Substitutions in a Nanobody Against Ferrous Iron Transport Protein A

The target is ferrous iron transport protein A from Clostridiaceae, possibly a single domain of it: MKTLANLKPGQHGVVRELTAEGAVKQRFLDMGITRGVTITLERRAPFGDPLAVRLRGYSLSLRKDEAQKICLEDWT
The starting binder is a nanobody, numbered, like the target, sequentially along the chain shown: QVQLQESGGGLVQPGGSLRLSCAASGSISRFNVLGWYRQPPGKQREWVATIFRGGQTEYADSVKGRFAISRDNAKNTVYLQMNDLKPEDTAVYYCNAIRGDRDSWGQGTQVTVSS

The two are predicted to dock like this:
Amino acid sequence: MKTLANLKPGQHGVVRELTAEGAVKQRFLDMGITRGVTITLERRAPFGDPLAVRLRGYSLSLRKDEAQKICLEDWT
Amino acid sequence: QVQLQESGGGLVQPGGSLRLSCAASGSISRFNVLGWYRQPPGKQREWVATIFRGGQTEYADSVKGRFAISRDNAKNTVYLQMNDLKPEDTAVYYCNAIRGDRDSWGQGTQVTVSS
Repeated sequence: MKTLANLKPGQHGVVRELTAEGAVKQRFLDMGITRGVTITLERRAPFGDPLAVRLRGYSLSLRKDEAQKICLEDWT
Repeated sequence: QVQLQESGGGLVQPGGSLRLSCAASGSISRFNVLGWYRQPPGKQREWVATIFRGGQTEYADSVKGRFAISRDNAKNTVYLQMNDLKPEDTAVYYCNAIRGDRDSWGQGTQVTVSS
């Protein structure tokens, strides 16, 4: 299963499924991370965490363990 | 559906400050993502700043450290504090509210940074 955590900088994919539960899943939804949205990995901090991602025209930071719970399709 | 109205734009000298306000016709607590975008003269609209329902904020690199986004849910208002303004910040500034995959936009307020 390819996740947002598996992208290299510059790659993007479309959110297929969120495997997070409870409060973590609600936080993704609150940040606009919903099924069908295109997410691009812009960069990683020096130790691979956090990740800077872009969606819906804006950017936000995610921890690697959060990004592992965002499953993607149509990866390039 | 919420209506958004921006205010607080104007003419300011380089190095100056402005605070933009975006008043919503309804509760902003229901919106997942609130933000500011801008359209410089002759350019496409670009993202400036975002505040999420949980309070996390994000900024475009060009404004980081100079601009601060905030929200007042009791007043249904989103703010953009702009400090150390530069001529490159000249643009029409738009407020944006997102719920799910739907969004609402204001009409914009002009900010001009010139001596």
Nothing described here was made or tested in a laboratory; the structures and the effects on binding are all computed predictions.

What happens when valine 33 to proline is made in the binder's first loop, CDR1? In the starting design, which is the first parent sequence, Val33 lies against the target's Tyr58. Predicted binding is unchanged, and the parent sequence stays as it was. Pro33 still rests on Tyr58, and the neighboring binder residue Asn32 gains a side-chain hydrogen bond to the backbone of the target's Asp30. Proline is also compact and nonpolar, which probably explains why the swap costs nothing.

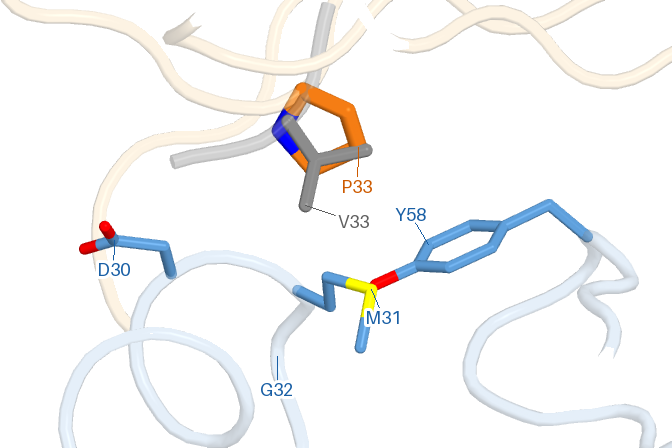
Close-up of valine 33 to proline, with the old side chain in gray, the new one in orange and the target's Asp30, Met31, Gly32 and Tyr58 in blue. These views use one predicted model apiece and draw its polar contacts as dashes; the description keeps to bonds found in a majority of the models.

Does the binder need its charged residue at position 53 in CDR2? This trial pairs arginine 53 to tyrosine with aspartate 101 to valine in CDR3. Arg53 sits against the target's Asp30 and forms a salt bridge with it, while Asp101 makes only slight contact with the target's Arg56. The pair is predicted to be tolerated, ranking level with the parent sequence, which is kept. Tyr53 still covers Asp30 without the salt bridge, and Val101 touches Arg56 as lightly as before. Contact through the tyrosine ring may make up for the lost charge pairing, though the paired design leaves this open.

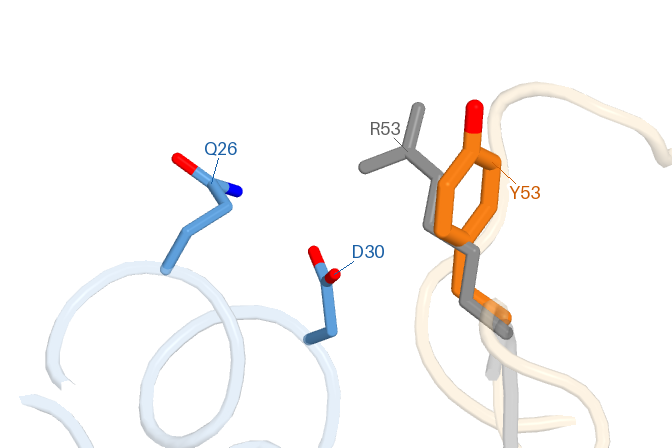
Close-up of arginine 53 to tyrosine, with the target's Gln26 and Asp30.

What if the positive charge at 53 is kept on a different side chain, by arginine 53 to lysine alone? The residue being replaced has the same contact and salt bridge with the target's Asp30. Predicted affinity stays about level, so the parent sequence is again retained. The modelled pose shifts: Lys53 only grazes Asp30, and the binder's Trp47, Phe52 and Glu58 lose contacts with the target's Ser59 or Leu60. In exchange, Asn32 reaches the target's Leu29, and the binder's Asp103 forms a salt bridge with the target's Arg56. These gains and losses plausibly offset each other.

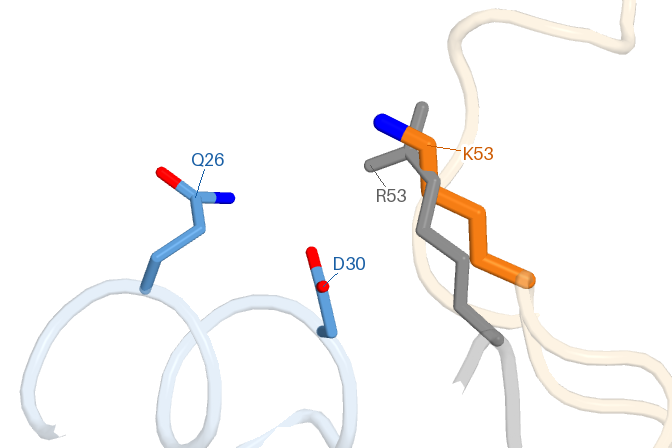
Close-up of arginine 53 to lysine, with the target's Gln26 and Asp30.

Could a larger aromatic side chain at position 33 cover more of the target's Tyr58? The substitution is valine 33 to tyrosine, replacing a small residue that already rests on that ring. The variant ranks lower, and the parent sequence stands. Its predicted pose is too uncertain for the new contacts to be read. Tyrosine is much bulkier than valine or proline, so crowding is a reasonable guess.

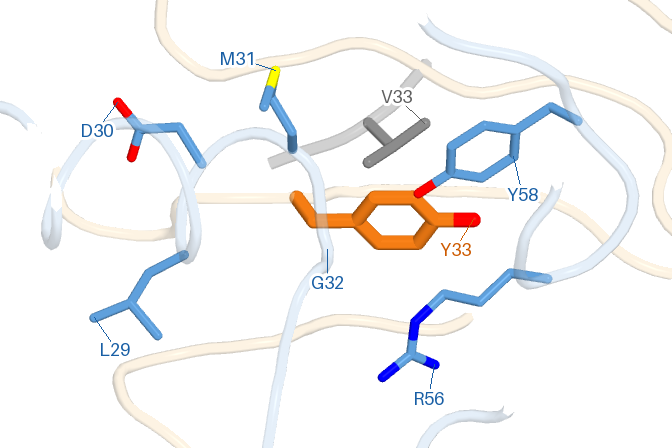
Close-up of valine 33 to tyrosine, with the target's Leu29, Asp30, Met31, Gly32, Arg56 and Tyr58.

Would the largest aromatic residue behave differently at the same place? Here valine 33 to tryptophan replaces the same contact with the target's Tyr58. Predicted binding is reduced, and the parent sequence does not change. Again the model gives no dependable placement for the new side chain. Size is once more the likeliest objection.

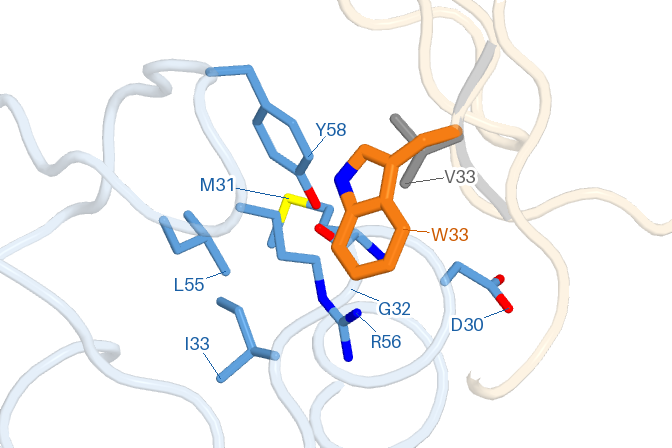
Close-up of valine 33 to tryptophan, the variant laid onto the earlier design's pose, with the target's Asp30, Met31, Gly32, Ile33, Leu55, Arg56 and Tyr58.

How much does the binder rely on the aromatic ring at position 52 in CDR2? The test is phenylalanine 52 to alanine. Phe52 lies against three target residues: Met31, Tyr58 and Leu60. Removing the ring is predicted to be damaging, and the parent sequence is kept. The variant's contacts cannot be read with confidence, but alanine offers far less nonpolar surface to those three residues.

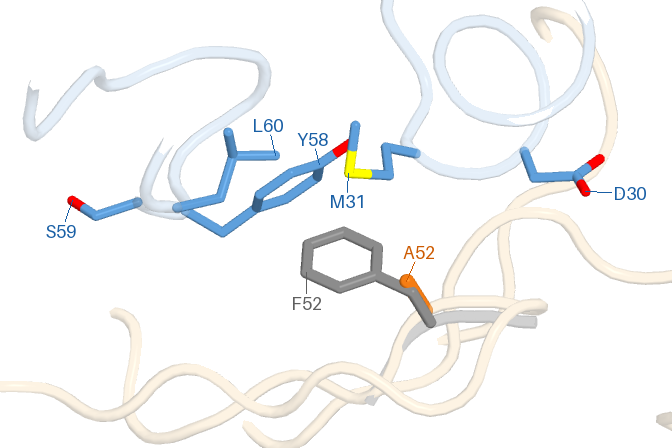
Close-up of phenylalanine 52 to alanine, the variant laid onto the earlier design's pose, with the target's Asp30, Met31, Tyr58, Ser59 and Leu60.

Can position 50, also in CDR2, take a greasier side chain? Threonine 50 to leucine replaces a residue that makes only light contact with the target's Tyr58. Predicted affinity decreases, so Thr50 remains in the parent sequence. No reliable pose shows where Leu50 goes; its extra bulk may not fit there.

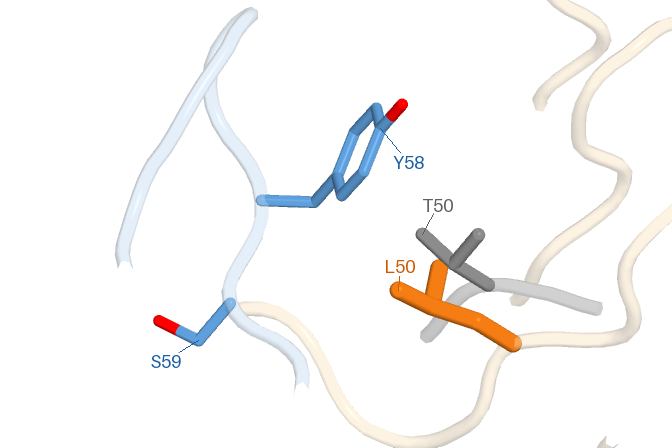
Close-up of threonine 50 to leucine, with the target's Tyr58 and Ser59.

What if position 52 receives a bigger ring while position 53 loses its charge? The trial joins phenylalanine 52 to tryptophan with arginine 53 to glutamine. Phe52 covers the target's Met31, Tyr58 and Leu60; Arg53 is salt-bridged to the target's Asp30. The double variant ranks lower, and the parent sequence is unaltered. With no trustworthy pose, the two effects cannot be separated. Tryptophan's size and the missing charge are both possible causes.

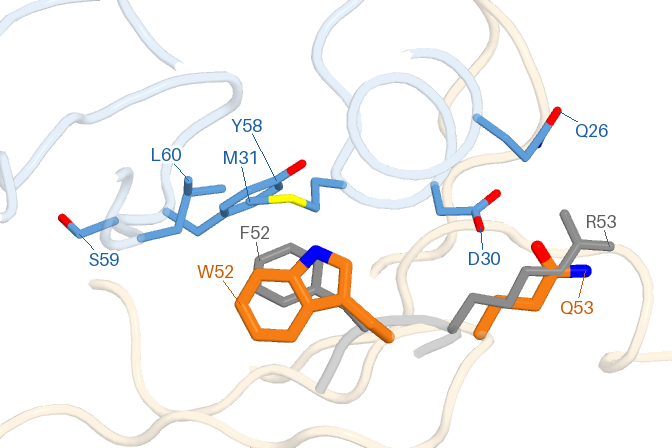
Close-up of phenylalanine 52 to tryptophan and arginine 53 to glutamine, with the target's Gln26, Asp30, Met31, Tyr58, Ser59 and Leu60.

Can two small polar residues serve at positions 50 and 52? Threonine 50 to serine and phenylalanine 52 to serine are made together, replacing a light contact with the target's Tyr58 and the broad nonpolar one with Met31, Tyr58 and Leu60. Predicted binding is reduced, leaving the parent sequence in place. The contacts are unresolved. Loss of the phenylalanine ring is the more likely cause, in line with the alanine variant, but the pair does not prove it.

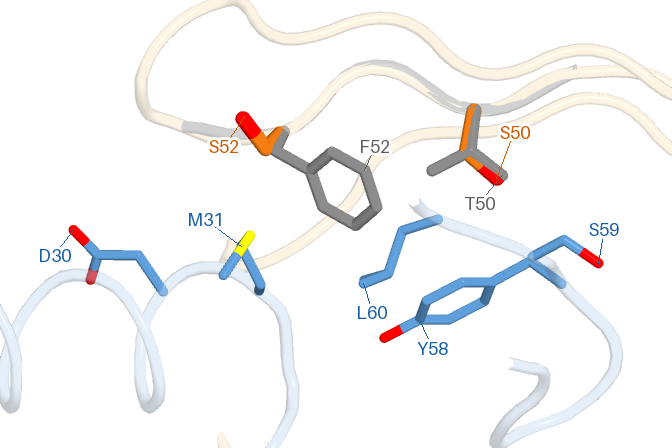
Close-up of threonine 50 to serine and phenylalanine 52 to serine, the variant laid onto the earlier design's pose, with the target's Asp30, Met31, Tyr58, Ser59 and Leu60.

Is a charged residue the best choice at position 58, near the end of CDR2? Glutamate 58 to leucine removes a side chain that rests on the target's Leu60 and hydrogen-bonds to the backbone of its Ser61. Predicted affinity increases by a wide margin, and Leu58 enters the parent sequence. The modelled pose shifts, and Leu58 now lies against the target's Tyr58. Asn32 gains Leu29, the side chain of the binder's Asp101 bonds to the backbone of the target's Arg35, and Asp103 pairs with Arg56. Some contacts disappear, including Phe52 with Leu60 and a backbone hydrogen bond from the binder's Gly100 to Arg56. A nonpolar side chain probably suits the tyrosine ring better than a charged one.

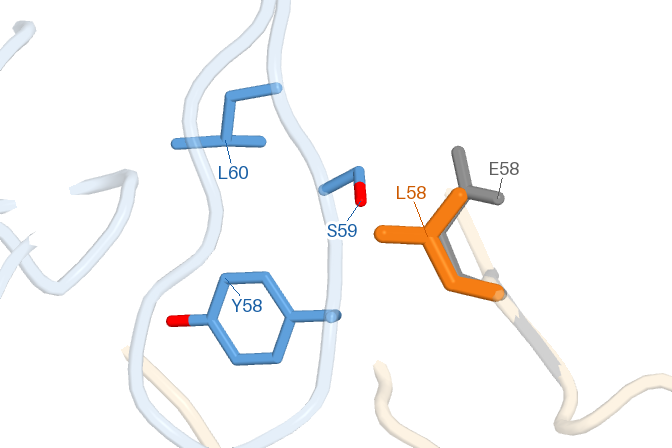
Close-up of glutamate 58 to leucine, the old binder laid onto the new pose, with the target's Tyr58, Ser59 and Leu60.

In this new parent sequence, can CDR2 accept more polar groups? Threonine 50 to glutamine is combined with phenylalanine 52 to tyrosine. Thr50 now rests more fully on the target's Tyr58, and Phe52 on Met31 and Tyr58. The pair is predicted to be severely damaging, so neither change is kept. No contacts can be assigned with confidence. Glutamine is larger than threonine, and tyrosine adds a polar group where phenylalanine had none; either could contribute.

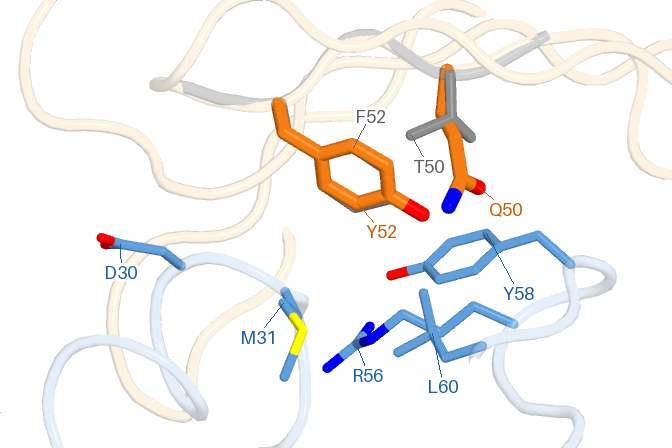
Close-up of threonine 50 to glutamine and phenylalanine 52 to tyrosine, the variant laid onto the earlier design's pose, with the target's Asp30, Met31, Arg56, Tyr58 and Leu60.

What follows from threonine 50 to isoleucine made with aspartate 103 to threonine in CDR3? The first replaces a contact with the target's Tyr58, the second a salt bridge with its Arg56. This variant ranks far lower, and the parent sequence is unchanged. Its pose is unreliable. Losing the negative charge opposite Arg56 is a plausible cause, as is the added bulk at position 50.

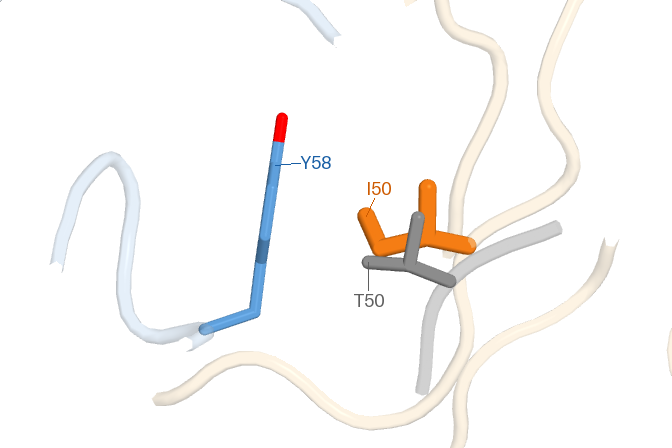
Close-up of threonine 50 to isoleucine, with the target's Tyr58.

Would an aromatic residue at position 58 improve on leucine? Leucine 58 to phenylalanine is tried alongside arginine 53 to tyrosine. Leu58 rests on the target's Tyr58, and Arg53 is salt-bridged to Asp30. Predicted affinity decreases sharply, and both original residues stay. The new arrangement cannot be read. Phenylalanine may be too large for the site, but the change at 53 clouds the answer.

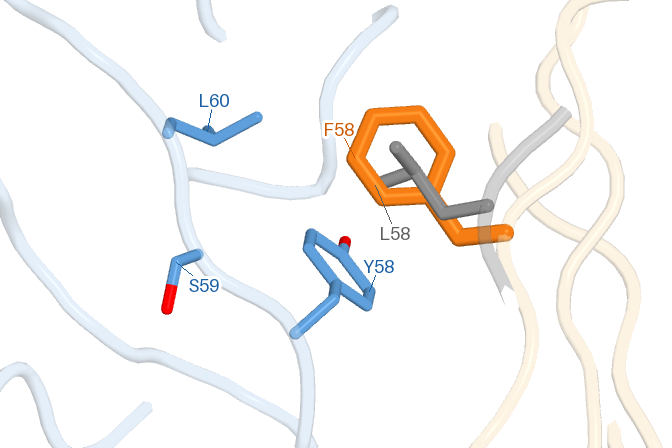
Close-up of leucine 58 to phenylalanine, with the target's Tyr58, Ser59 and Leu60.

What do threonine 50 to serine and glycine 100 to aspartate do together? Thr50 sits against the target's Tyr58, while Gly100, in CDR3, just grazes the target's Thr34. The pair is predicted to be advantageous, and both changes join the parent sequence. Curiously, the new residues themselves touch little: Ser50 meets Tyr58 more lightly, and Asp100 only skims Thr34. The gains lie elsewhere, with Phe52 back on Leu60 and Arg53 lying closer against Asp30. These contacts do not show which substitution deserves the credit.

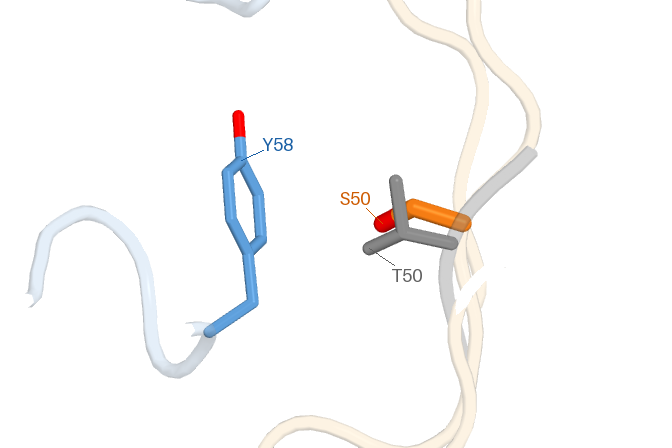
Close-up of threonine 50 to serine, with the target's Tyr58.

Can position 33 take slightly more bulk while position 100 gives up its new charge? Valine 33 to isoleucine is paired with aspartate 100 to histidine. Val33 now rests on the target's Met31, and Asp100 lightly touches Thr34. Predicted binding is reduced, and the parent sequence holds. Ile33 keeps the Met31 contact, and His100 brushes Leu29, Thr34 and Arg56. Phe52 loses Leu60, Arg53 draws back from Asp30, and Asp101 loses its bond to the backbone of Arg35. The loss of a negative charge near the target's arginines may matter, but the pair cannot settle it.

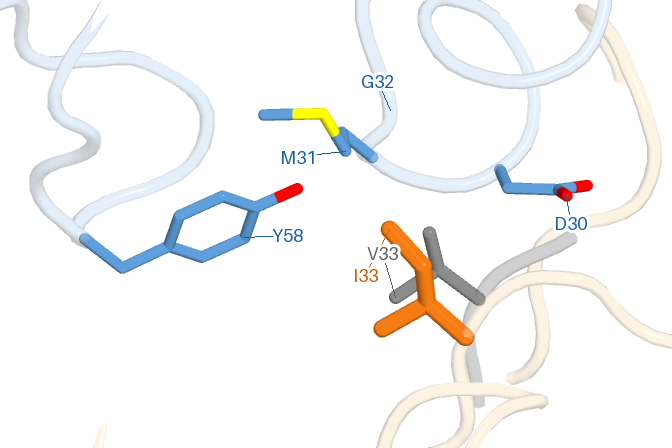
Close-up of valine 33 to isoleucine, with the target's Asp30, Met31, Gly32 and Tyr58.

Can the binder do without both the arginine at 53 and the aspartate at 101? Arginine 53 to glycine gives up contact and a salt bridge with the target's Asp30; aspartate 101 to proline gives up a side-chain hydrogen bond to the backbone of Arg35, against which Asp101 also rests. The variant ranks higher, and both substitutions are carried forward. Gly53 forms a backbone-to-backbone hydrogen bond with Asp30, and Pro101 still lies on Arg35. Asn32 no longer rests on Asp30, but Asp100 now sits against Leu29 and Thr34 and bonds to the backbone of Arg35. The fuller role of Asp100 may offset what was lost, though neither change can be credited alone.

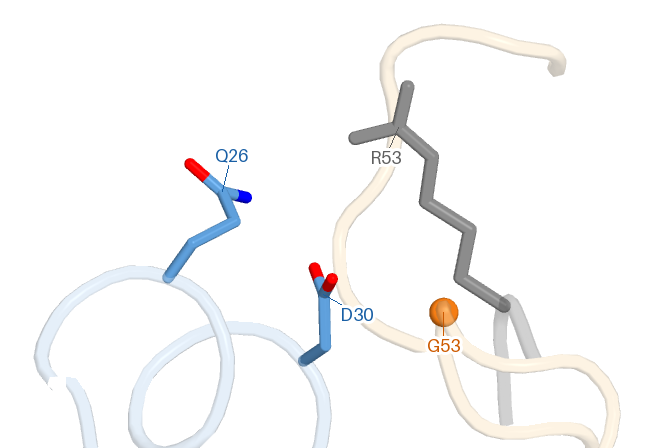
Close-up of arginine 53 to glycine, with the target's Gln26 and Asp30.

This last variant is the best design overall, predicted to bind far better than the starting one. It carries Ser50, Gly53, Leu58, Asp100 and Pro101: QVQLQESGGGLVQPGGSLRLSCAASGSISRFNVLGWYRQPPGKQREWVASIFGGGQTLYADSVKGRFAISRDNAKNTVYLQMNDLKPEDTAVYYCNAIRDPRDSWGQGTQVTVSS

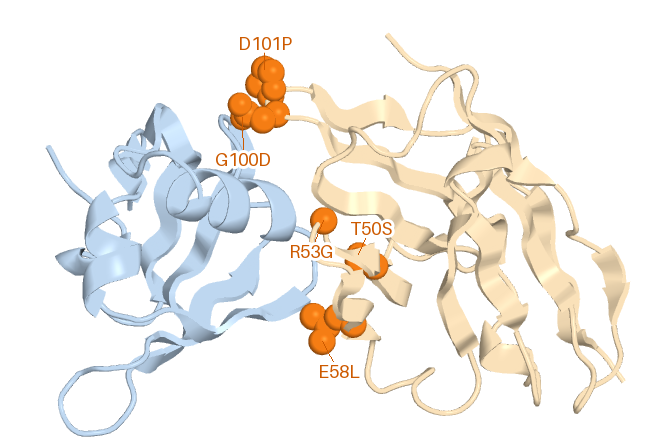
The whole final complex, with the target in pale blue, the binder in pale orange and the side chains that differ from the start as orange spheres.

What, then, does this target want from a binder? The predictions favor a nonpolar center flanked by well-placed negative charge. At position 52, keep phenylalanine against the target's Met31, Tyr58 and Leu60: alanine alone ranks lower, as do the pairs containing serine, tryptophan or tyrosine. At 58, leucine against the target's Tyr58 is the clearest single gain; phenylalanine fails there, but only in a pair. At 33, stay compact, since valine and proline rank alike while tyrosine and tryptophan do worse; isoleucine was tested only alongside another change. At 50, avoid bulk: leucine ranks lower alone, isoleucine and glutamine do so in pairs, and serine appears in both a better and a worse pair.

In CDR3, aspartates at 100 and 103 suit the target's Arg35 and Arg56, forming a salt bridge with each in the final model, although no trial isolates either one. Proline at 101 is acceptable beside Asp100. Position 53 is more forgiving: its salt bridge with Asp30 appears dispensable, since lysine alone is tolerated and glycine belongs to an improved pair. Tyr37 and Trp47 also contact the target in the final model, but they were never varied, so their importance remains open.